# Editing an antibody Fv against a Bacteroidota metal-binding protein

The surface this Fv covers takes in one face of a helix, a stretch rich in lysine and arginine, and a neighbouring histidine-bearing loop. It belongs to a metal-binding protein from Bacteroidota, possibly just one domain of it. All structures and binding outcomes here are computed predictions, not measurements.

Target: MIKHIDIDDVALHQKIKQKEIVYGGNHNLKIYGTLQCKSGKRMKRENRVFFKTIEQAKKNGYRPCGHCLRADYKNWKNGLV

Starting Fv: VH: QVQLVQSGAEVKKPGSSVKVSCKASGGSIFKQGISWVRQAPGQGLEWMGWIYQAFIVDNYAQKFQGRVIITADESSNTAYMELNSLKSEDTAVYYCAKDLEEIDPDEDTYETGGFDIWGQGTMVTVSS VL: DIVLTQTPLSLPVSLGDQASISCRSSQSIDDDDGDNRLHWYLQKPGQSPKLLIYKASKRASGVPDRFSGSGSGTDFTLKISRVEAEDLGVYFCSQEDSSSKDTFGAGTKLELK

Here is the predicted structure of the unmutated complex.
């Protein structure tokens, strides 16, 4: 998990390009989602975290976004994790 | 003071393609969401898609999926919208627009919703 | 896609009148952080749209305080407390949902009687 406040813009862009970062998340809400989600883009930098994999996000206690990861959210909500 | 300046009007034949440019000044497009919105004569506004280059992401309205390509070039500070397989129904003014940036009390900046800066528009006429 | 329905489509006024424009969404647009990302624009003839109100109720920079926005969930309203000649034109509402797709209402033409 990488906090947005701990990485500069150049390094962030490089890690996204290399697919070392694939997902974003809100550390206060404990929600992860795709980088394409505008709600994730609207998020304050101090709340934003990044993940390489869904497994990494789940290990850190994050749940899937109910909008951009709707199928995963429904499974999580129904206890199928 | 960000400004968006678009390329000039174009007249196209059905079946061809058009590529409209949107050059930014007074700020970098790298960390700005750039949307494309069109307006047919006498009609309302229609969102086509957007790009956010810092995260290497784009998204398109369903209607335009497969026909529109939105790109950006950081070195020239220019966004582009290419529309393929043109029809007469594609006759419209095409706008680029950027998301509003908001500064919170902790002096962090982030983009909020709403398009606060618009290009001047590019008329694309598709006629046989 | 979320459909935005504006009423009325045409609003004839006299200068100095109060004006009210409605925008209703086909489903609730409250997001996870409690924001209503519904926005209002004015487009004057031959001009690009201009942002007036963002997030339902916040005025954009340089927008006079005679413009106000309100509402939540599915029902939103733009009010102009005293119409001036520079306010004439077409008003659009727009929304952005968490799926990252924007839509616009059909517009409301504010015009002189």
């Amino acid at each position: 998990m990488i906090k947005h406040i701990d990485i500069d813009d150049v390094a962030l862009h490089q890690k996204i390009k290399q697919k070392e970062i694939v997902y974003g998340g809100n550390h206060n809400l404990k929600i992860y989602g795709t980088l394409q989600c505008k709600s994730g883009k609207r998020m304050k930098r101090e709340n934003r975290v990044f993940f390489k994999t869904i497994e990494q996000a789940k290990k850190n206690g994050y749940r899937p976004c109910g909008h951009c990861l709707r199928a995963d959210y429904k499974n999580w909500k129904n206890g199928l994790v | 003071q960000v400004q968006l300046v678009q390329s000039g009007a174009e007249v196209k034949k059905p079946g061809s393609s058009v590529k409209v440019s949107c050059k930014a000044s007074g700020g970098s497009i790298f960390k700005q969401g750039i949307s494309w919105v069109r307006q047919a004569p006498g009609q309302g506004l229609e969102w086509m898609g957007w790009i956010y280059q810092a995260f290497i992401v784009d998204n398109y309205a369903q209607k335009f999926q497969g026909r529109v390509i939105i790109t950006a070039d950081e070195s020239s500070n220019t966004a582009y919208m290419e529309l393929n397989s043109l029809k007469s129904e594609d006759t419209a003014v095409y706008y680029c627009a950027k998301d509003l940036e908001e500064i919170d009390p902790d002096e962090d900046t982030y983009e909020t919703g709403g398009f606060d800066i618009w290009g001047q528009g590019t008329m694309v006429t598709v006629s046989s | 896609d979320i459909v935005l329905t504006q009423t009325p489509l045409s609003l004839p006024v006299s200068l100095g009148d109060q004006a009210s424009i409605s925008c209703r969404s086909s489903q609730s647009i409250d997001d996870d952080d409690g924001d209503n990302r519904l926005h209002w624009y004015l487009q004057k003839p031959g001009q690009s749209p201009k942002l007036l109100i963002y997030k339902a109720s916040k005025r954009a920079s340089g927008v006079p305080d005679r413009f106000s926005g309100s509402g939540s969930g599915t029902d939103f309203t733009l009010k102009i407390s005293r119409v001036e000649a520079e306010d004439l034109g077409v008003y659009f509402c727009s929304q952005e949902d968490s799926s990252s797709k924007d839509t616009f209402g059909a517009g409301t033409k504010l015009e002189l009687k």

Binder residues carry HC (heavy chain) or LC (light chain), and unprefixed residues are the target's. Numbering is sequential along each chain. Each step is compared with the parent sequence, the best design up to that point.

## Step 1: CDR-H2

Regarding HC W50F, HC I56L and HC V57N: predicted binding is far looser. In the parent, HC W50 lies against K38 and K41, HC I56 against H13, I16 and K17, and HC V57 against L35 and Q36. The variant has no reliable pose, so lost nonpolar packing is only a guess at the cause.

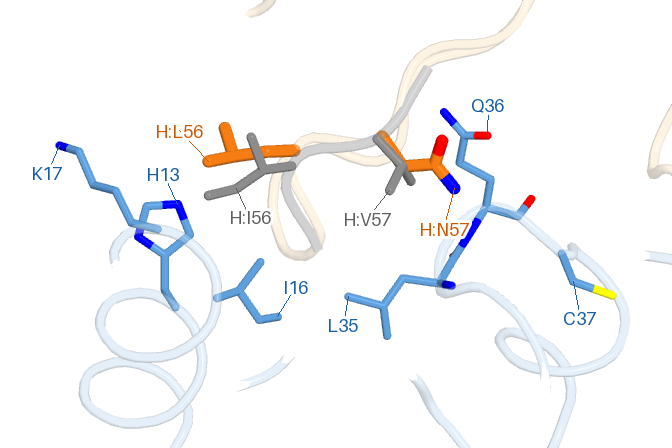
HC I56L and HC V57N overlaid on the parent's pose near H13, I16, L35 and Q36, with old side chains gray, new ones orange and target residues blue. Here and below, any dashes link polar atoms that lie close in one sampled model; the discussion ignores those that don't recur across predictions.

## Step 2: CDR-H3 and CDR-L3

If HC D108Y and LC E96L are introduced, the prediction is a large impairment. HC D108 normally hydrogen-bonds to the R45 backbone, and LC E96 forms a salt bridge with R42. The variant's placement is uncertain, but removing acids beside a basic surface is plausibly costly.

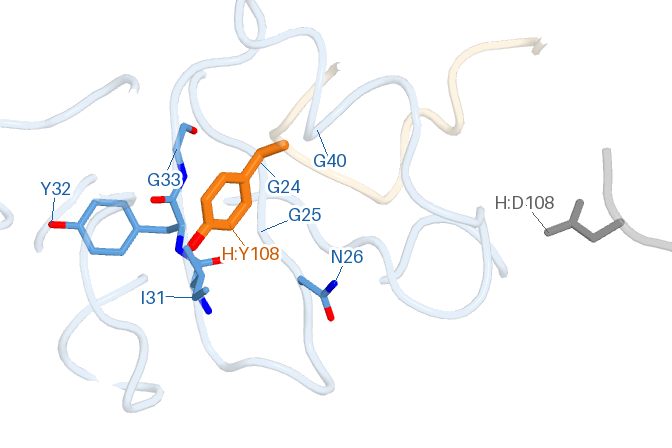
HC D108Y overlaid on the parent's pose, with target N26, I31 and Y32.

## Step 3: CDR-H2, CDR-H3 and CDR-L3

Consider HC V57T, HC T112L and LC D102T. Predicted affinity drops, and the model cannot place the variant dependably. Threonine puts a hydroxyl where HC V57 meets L35, and cannot reproduce the salt bridge from LC D102 to K38. Either could matter. HC T112 only grazes R42 in the parent.

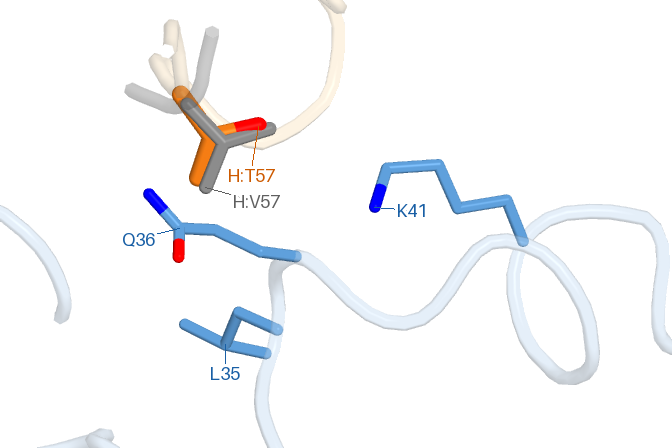
HC V57T with target L35, Q36 and K41.

## Step 4: CDR-L1 and CDR-L3

The computed binding verdict for LC D32N with LC E96D is worse, again without a trustworthy pose. LC D32 merely brushes I31, C65 and H67. LC E96D keeps its charge but shortens the side chain pairing with R42, so reach may matter.

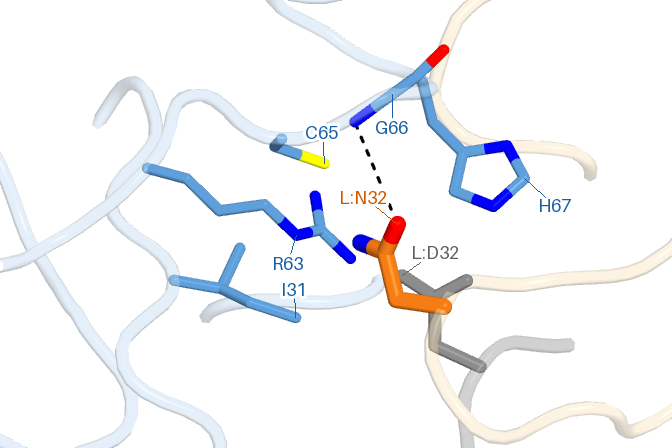
LC D32N with target I31, R63, C65 and H67.

## Step 5: CDR-H1, CDR-H2 and CDR-H3

With HC K31R, HC I56V and HC D106T, the binder is expected to hold on about as before. HC R31 preserves the salt bridge to D9, and HC V56 still covers H13, I16 and K17. HC T106 removes a like charge near E46, while HC D108 loses its bond to R45. The conservative swaps look tolerated, but the parent stays.

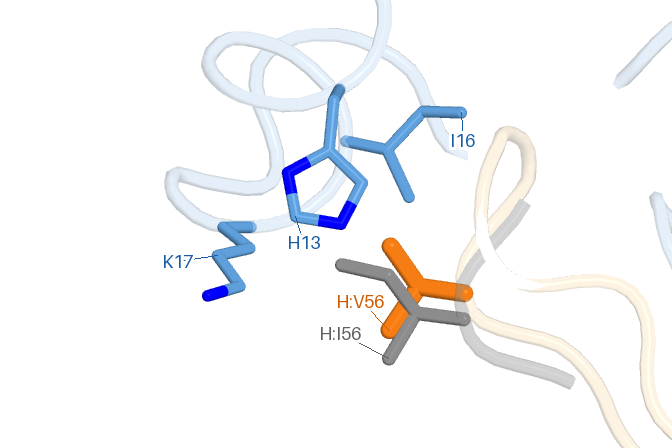
HC I56V with target H13, I16 and K17.

## Step 6: CDR-H2

As for HC V57H with HC D58N, the model predicts much weaker binding and settles on no firm pose. In the parent, HC D58 hardly reaches Q36, while HC V57 rests on L35 and Q36. A polar ring may suit L35 poorly, though neither edit is tested alone.

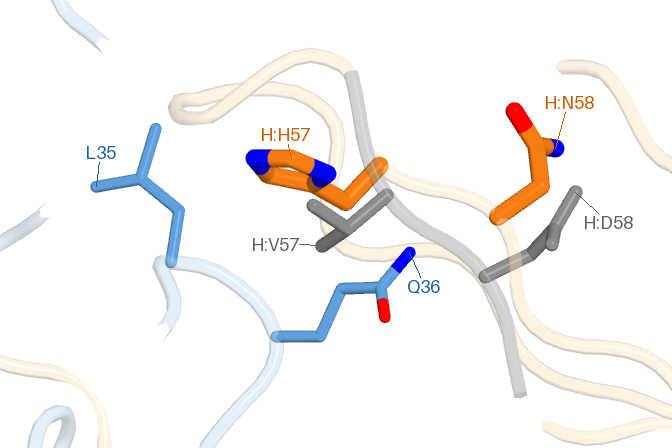
HC V57H and HC D58N with target L35 and Q36.

## Step 7: CDR-H2, CDR-H3 and CDR-L1

Introduce HC F55I, HC Y110E and LC R37K, and predicted binding suffers badly. The parent's HC F55 nestles among I16, L35, R48 and F50, HC Y110 lies along K44, and LC R37 touches R42 despite their like charges. Losing the aromatic rings is a reasonable suspect, but the variant's pose is too uncertain to tell.

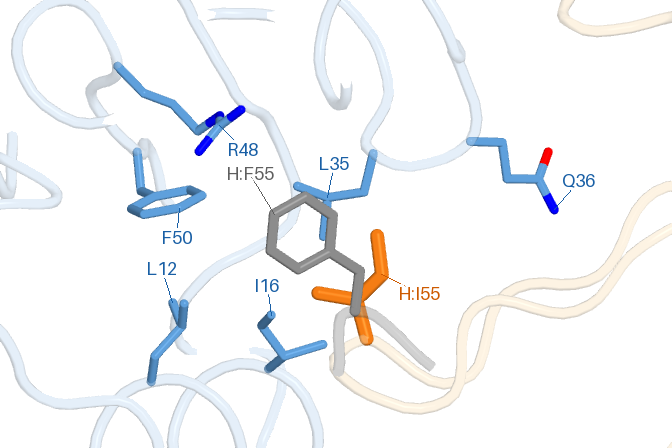
HC F55I overlaid on the parent's pose, with target I16, L35, R48 and F50.

## Step 8: CDR-H2 and CDR-L3

Take HC A54L with LC S99M. Predicted affinity rises, and this becomes the parent sequence. HC A54 only skims H13 and I16, whereas leucine packs against D9 and L12, and the backbones of HC L54 and HC Q53 now hydrogen-bond to H13. LC M99 reaches H67 and C68, where serine has no stable contact. Both edits plausibly fill unused space.

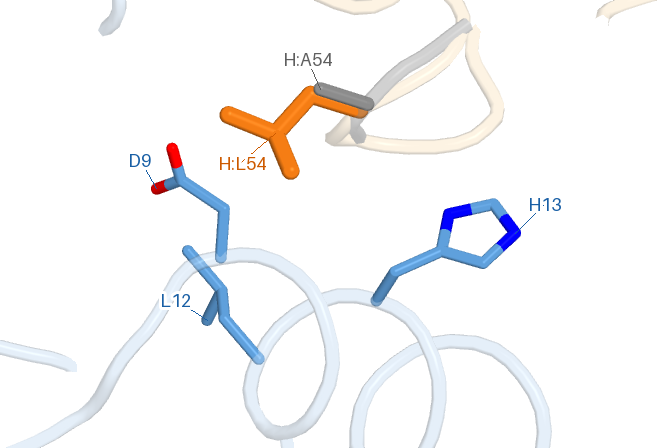
HC A54L with target D9, L12 and H13.

## Step 9: CDR-H3 and CDR-L1

The predicted verdict for HC D104T, LC D32E and LC D33Y is improved binding, so all are carried forward. Where aspartate makes only glancing contact, the longer LC E32 forms a salt bridge with R63, hydrogen-bonds to the G66 backbone and packs against I31, C65 and H67. LC Y33 adds contact with L29, and HC T104 keeps the packing on K44. The extra reach of CDR-L1 is the likeliest explanation.

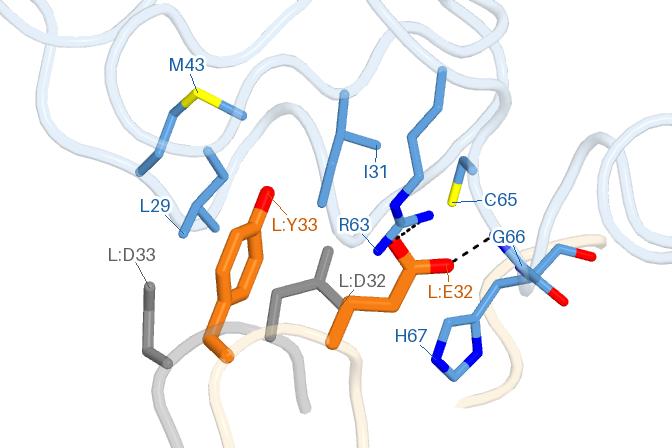
LC D32E and LC D33Y with target L29, R63, G66 and H67.

## Step 10: CDR-H2 and CDR-H3

With HC L54W and HC D108T, the binder is predicted to bind far less avidly. Tryptophan keeps leucine's contacts and extends to H4, but the HC Q53 bond to H13 disappears. HC T108 gives up aspartate's hydrogen bond and packing at R45. The contacts don't fully explain so large a drop, since step 5 loses that R45 bond harmlessly.

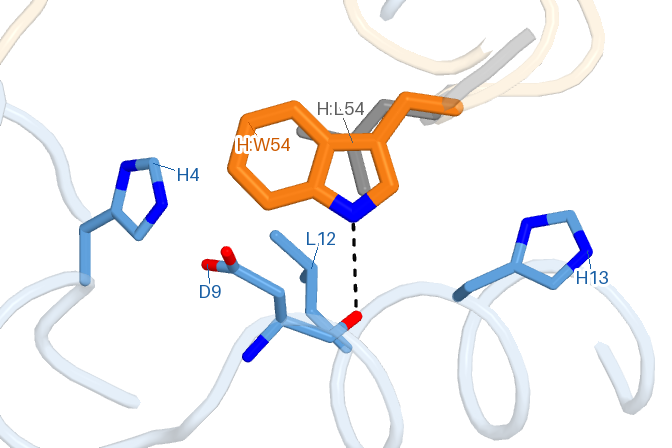
HC L54W with target H4, D9, L12 and H13.

## Step 11: CDR-H2, CDR-H3 and CDR-L3

Regarding HC I56R, HC T104N and LC S98D: predicted binding is looser. HC R56 gains hydrogen bonds to H13 but brings positive charge close to K17, and HC N104 loses contact with K44. LC D98 still bonds to H67, trading a backbone bond with K38 for bonds to S39. Repulsion and lost packing may outweigh the new polar contacts.

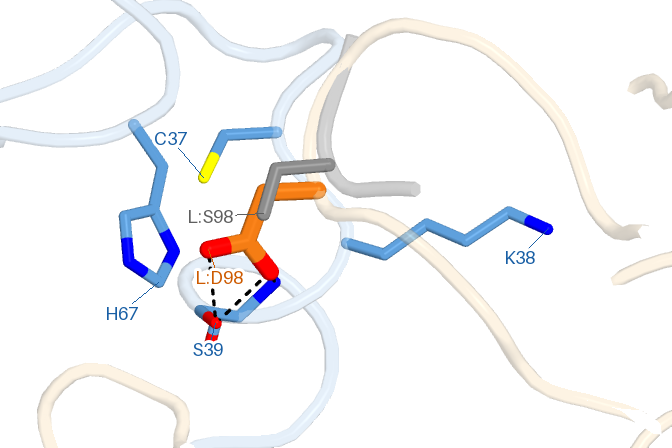
LC S98D with target C37, K38, S39 and H67.

## Step 12: CDR-H1, CDR-H3 and CDR-L1

If HC G33E, HC I103V and LC N36T go in, the prediction is an improvement, and the variant becomes the parent sequence. HC G33 scarcely meets K41, but glutamate forms salt bridges with K38, K41 and R42. The other edited positions have no lasting target contact before or after. HC E33 is therefore the probable contributor, even though the pairings of HC D99 with K41 and HC E111 with R42 lapse.

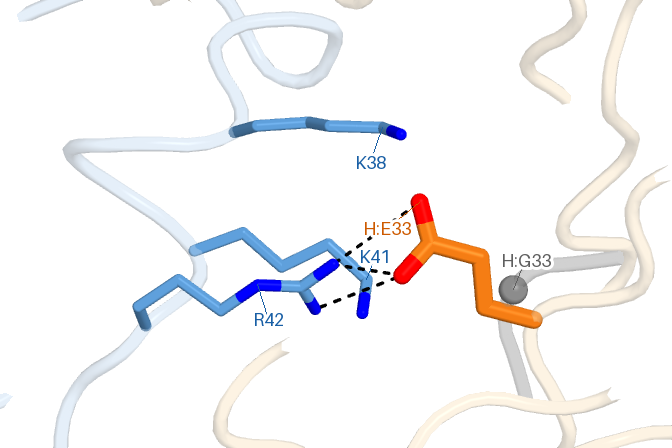
HC G33E with target K38, K41 and R42.

## Step 13: CDR-H2 and CDR-H3

Consider HC F55W, HC V57W and HC D106R. Predicted affinity is essentially unchanged, so the parent stays. HC W55 adds R48 to its contacts, HC W57 adds C37, K38 and K41, and HC R106 turns a like-charge approach to E46 into a salt bridge. Meanwhile HC W50 loses K41, HC L54 loses L12 and HC D58 loses Q36. The bigger rings may simply displace their neighbours.

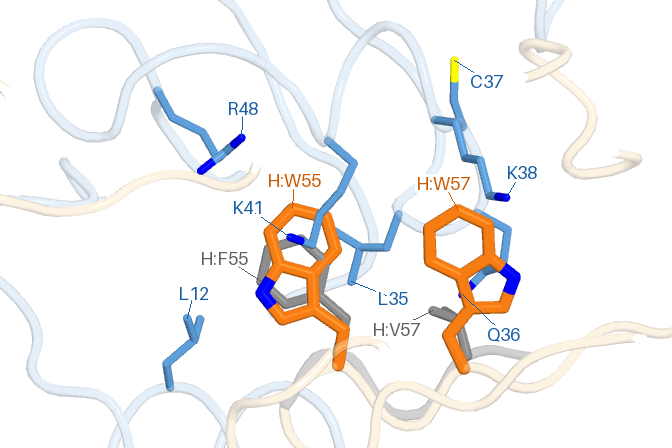
HC F55W and HC V57W with target L35, Q36, K41 and R48.

## Step 14: CDR-H2 and CDR-L1

The computed binding verdict for HC V57L, LC D31T and LC E32Y is much worse. HC L57 keeps valine's contacts with L35 and Q36. LC T31, however, loses aspartate's hold on S39 and H67, and LC Y32 touches only I31, abandoning R63, G66 and H67. That points to the lost CDR-L1 acids, although HC K31 and HC W50 also shed some packing.

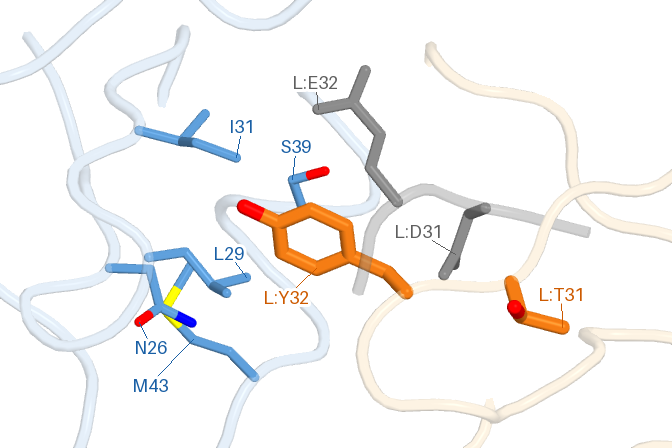
LC E32Y and LC D31T, with the parent overlaid on the new pose, near target L29, I31 and S39.

## Step 15: CDR-H2, CDR-H3 and CDR-L3

With HC W50E, HC D99Y and LC D102Y, the binder is expected to bind less avidly. HC E50 pairs with K41 but gives up tryptophan's packing against K38 and K41. The tyrosines forfeit salt bridges, HC Y99 with R42 and LC Y102 with K38, and CDR-L1 loses some grip on S39 and H67. The new charge pair apparently cannot compensate.

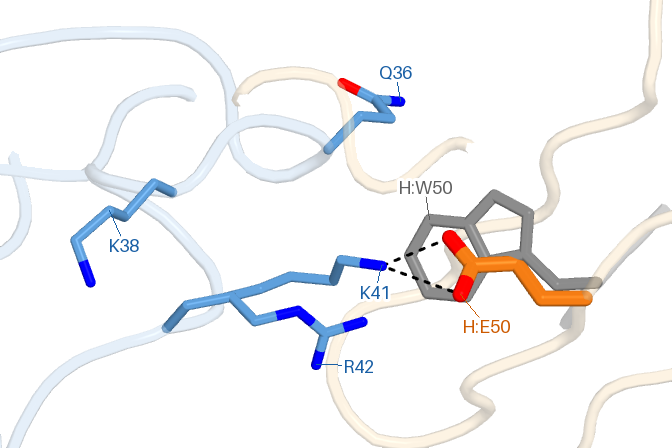
HC W50E with target K38, K41 and R42.

## Step 16: CDR-L1 and CDR-L3

As for LC D31T, LC Y33R and LC E96D, predicted binding is far looser. LC T31 again lets go of S39 and H67. The parent's LC Y33 spreads over N26, L29, I31, S39, G40 and C65, while arginine only brushes N26 and M43. LC D96 still pairs with R42 but misses K38, and HC E33 and HC D99 lose their bridges to R42. Any of the edits could contribute.

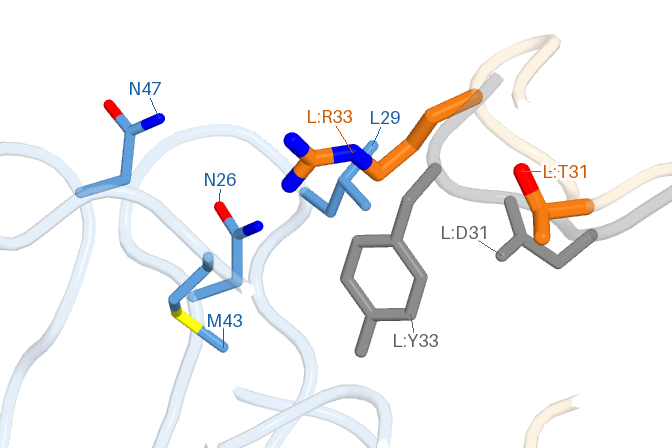
LC Y33R and LC D31T, with the parent overlaid on the new pose, near target N26, L29 and M43.

## What this target wants

The best design comes from step 12. It carries HC G33E, HC A54L, HC I103V, HC D104T, LC D32E, LC D33Y, LC N36T and LC S99M. Its modelled interface is confident, and it is predicted to bind far better than the starting Fv.

Final Fv: VH: QVQLVQSGAEVKKPGSSVKVSCKASGGSIFKQEISWVRQAPGQGLEWMGWIYQLFIVDNYAQKFQGRVIITADESSNTAYMELNSLKSEDTAVYYCAKDLEEVTPDEDTYETGGFDIWGQGTMVTVSS VL: DIVLTQTPLSLPVSLGDQASISCRSSQSIDDEYGDTRLHWYLQKPGQSPKLLIYKASKRASGVPDRFSGSGSGTDFTLKISRVEAEDLGVYFCSQEDSMSKDTFGAGTKLELK

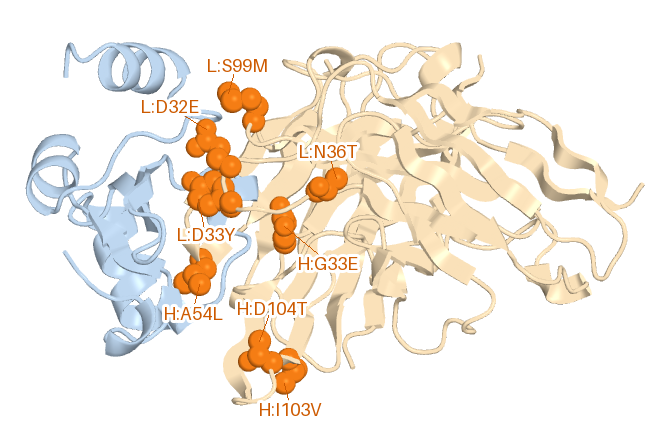
The final complex, with the target pale blue, the binder pale orange and side chains that differ from the start as orange spheres.

Because the edits come in groups, preferences at single positions are inferences. The predictions favor acids around K38, K41 and R42, supplied by HC E33, HC D99, HC E111, LC E96 and LC D102, with HC W50 packing alongside. They favor nonpolar CDR-H2 side chains over L12, H13, I16, L35 and F50: leucine at HC 54, an aromatic at HC 55, isoleucine or valine at HC 56, and valine at HC 57. In CDR-L1, they favor LC D31 at S39, a glutamate at LC 32 long enough to reach R63, and tyrosine at LC 33 over L29 and I31.

The predictions argue against removing or shortening the acids that pair with the basic cluster, putting positive charge beside K17, or making HC 57 polar. Bulk appears useful where a small residue leaves room, but the variants adding tryptophan to an already packed CDR-H2 bring no predicted gain.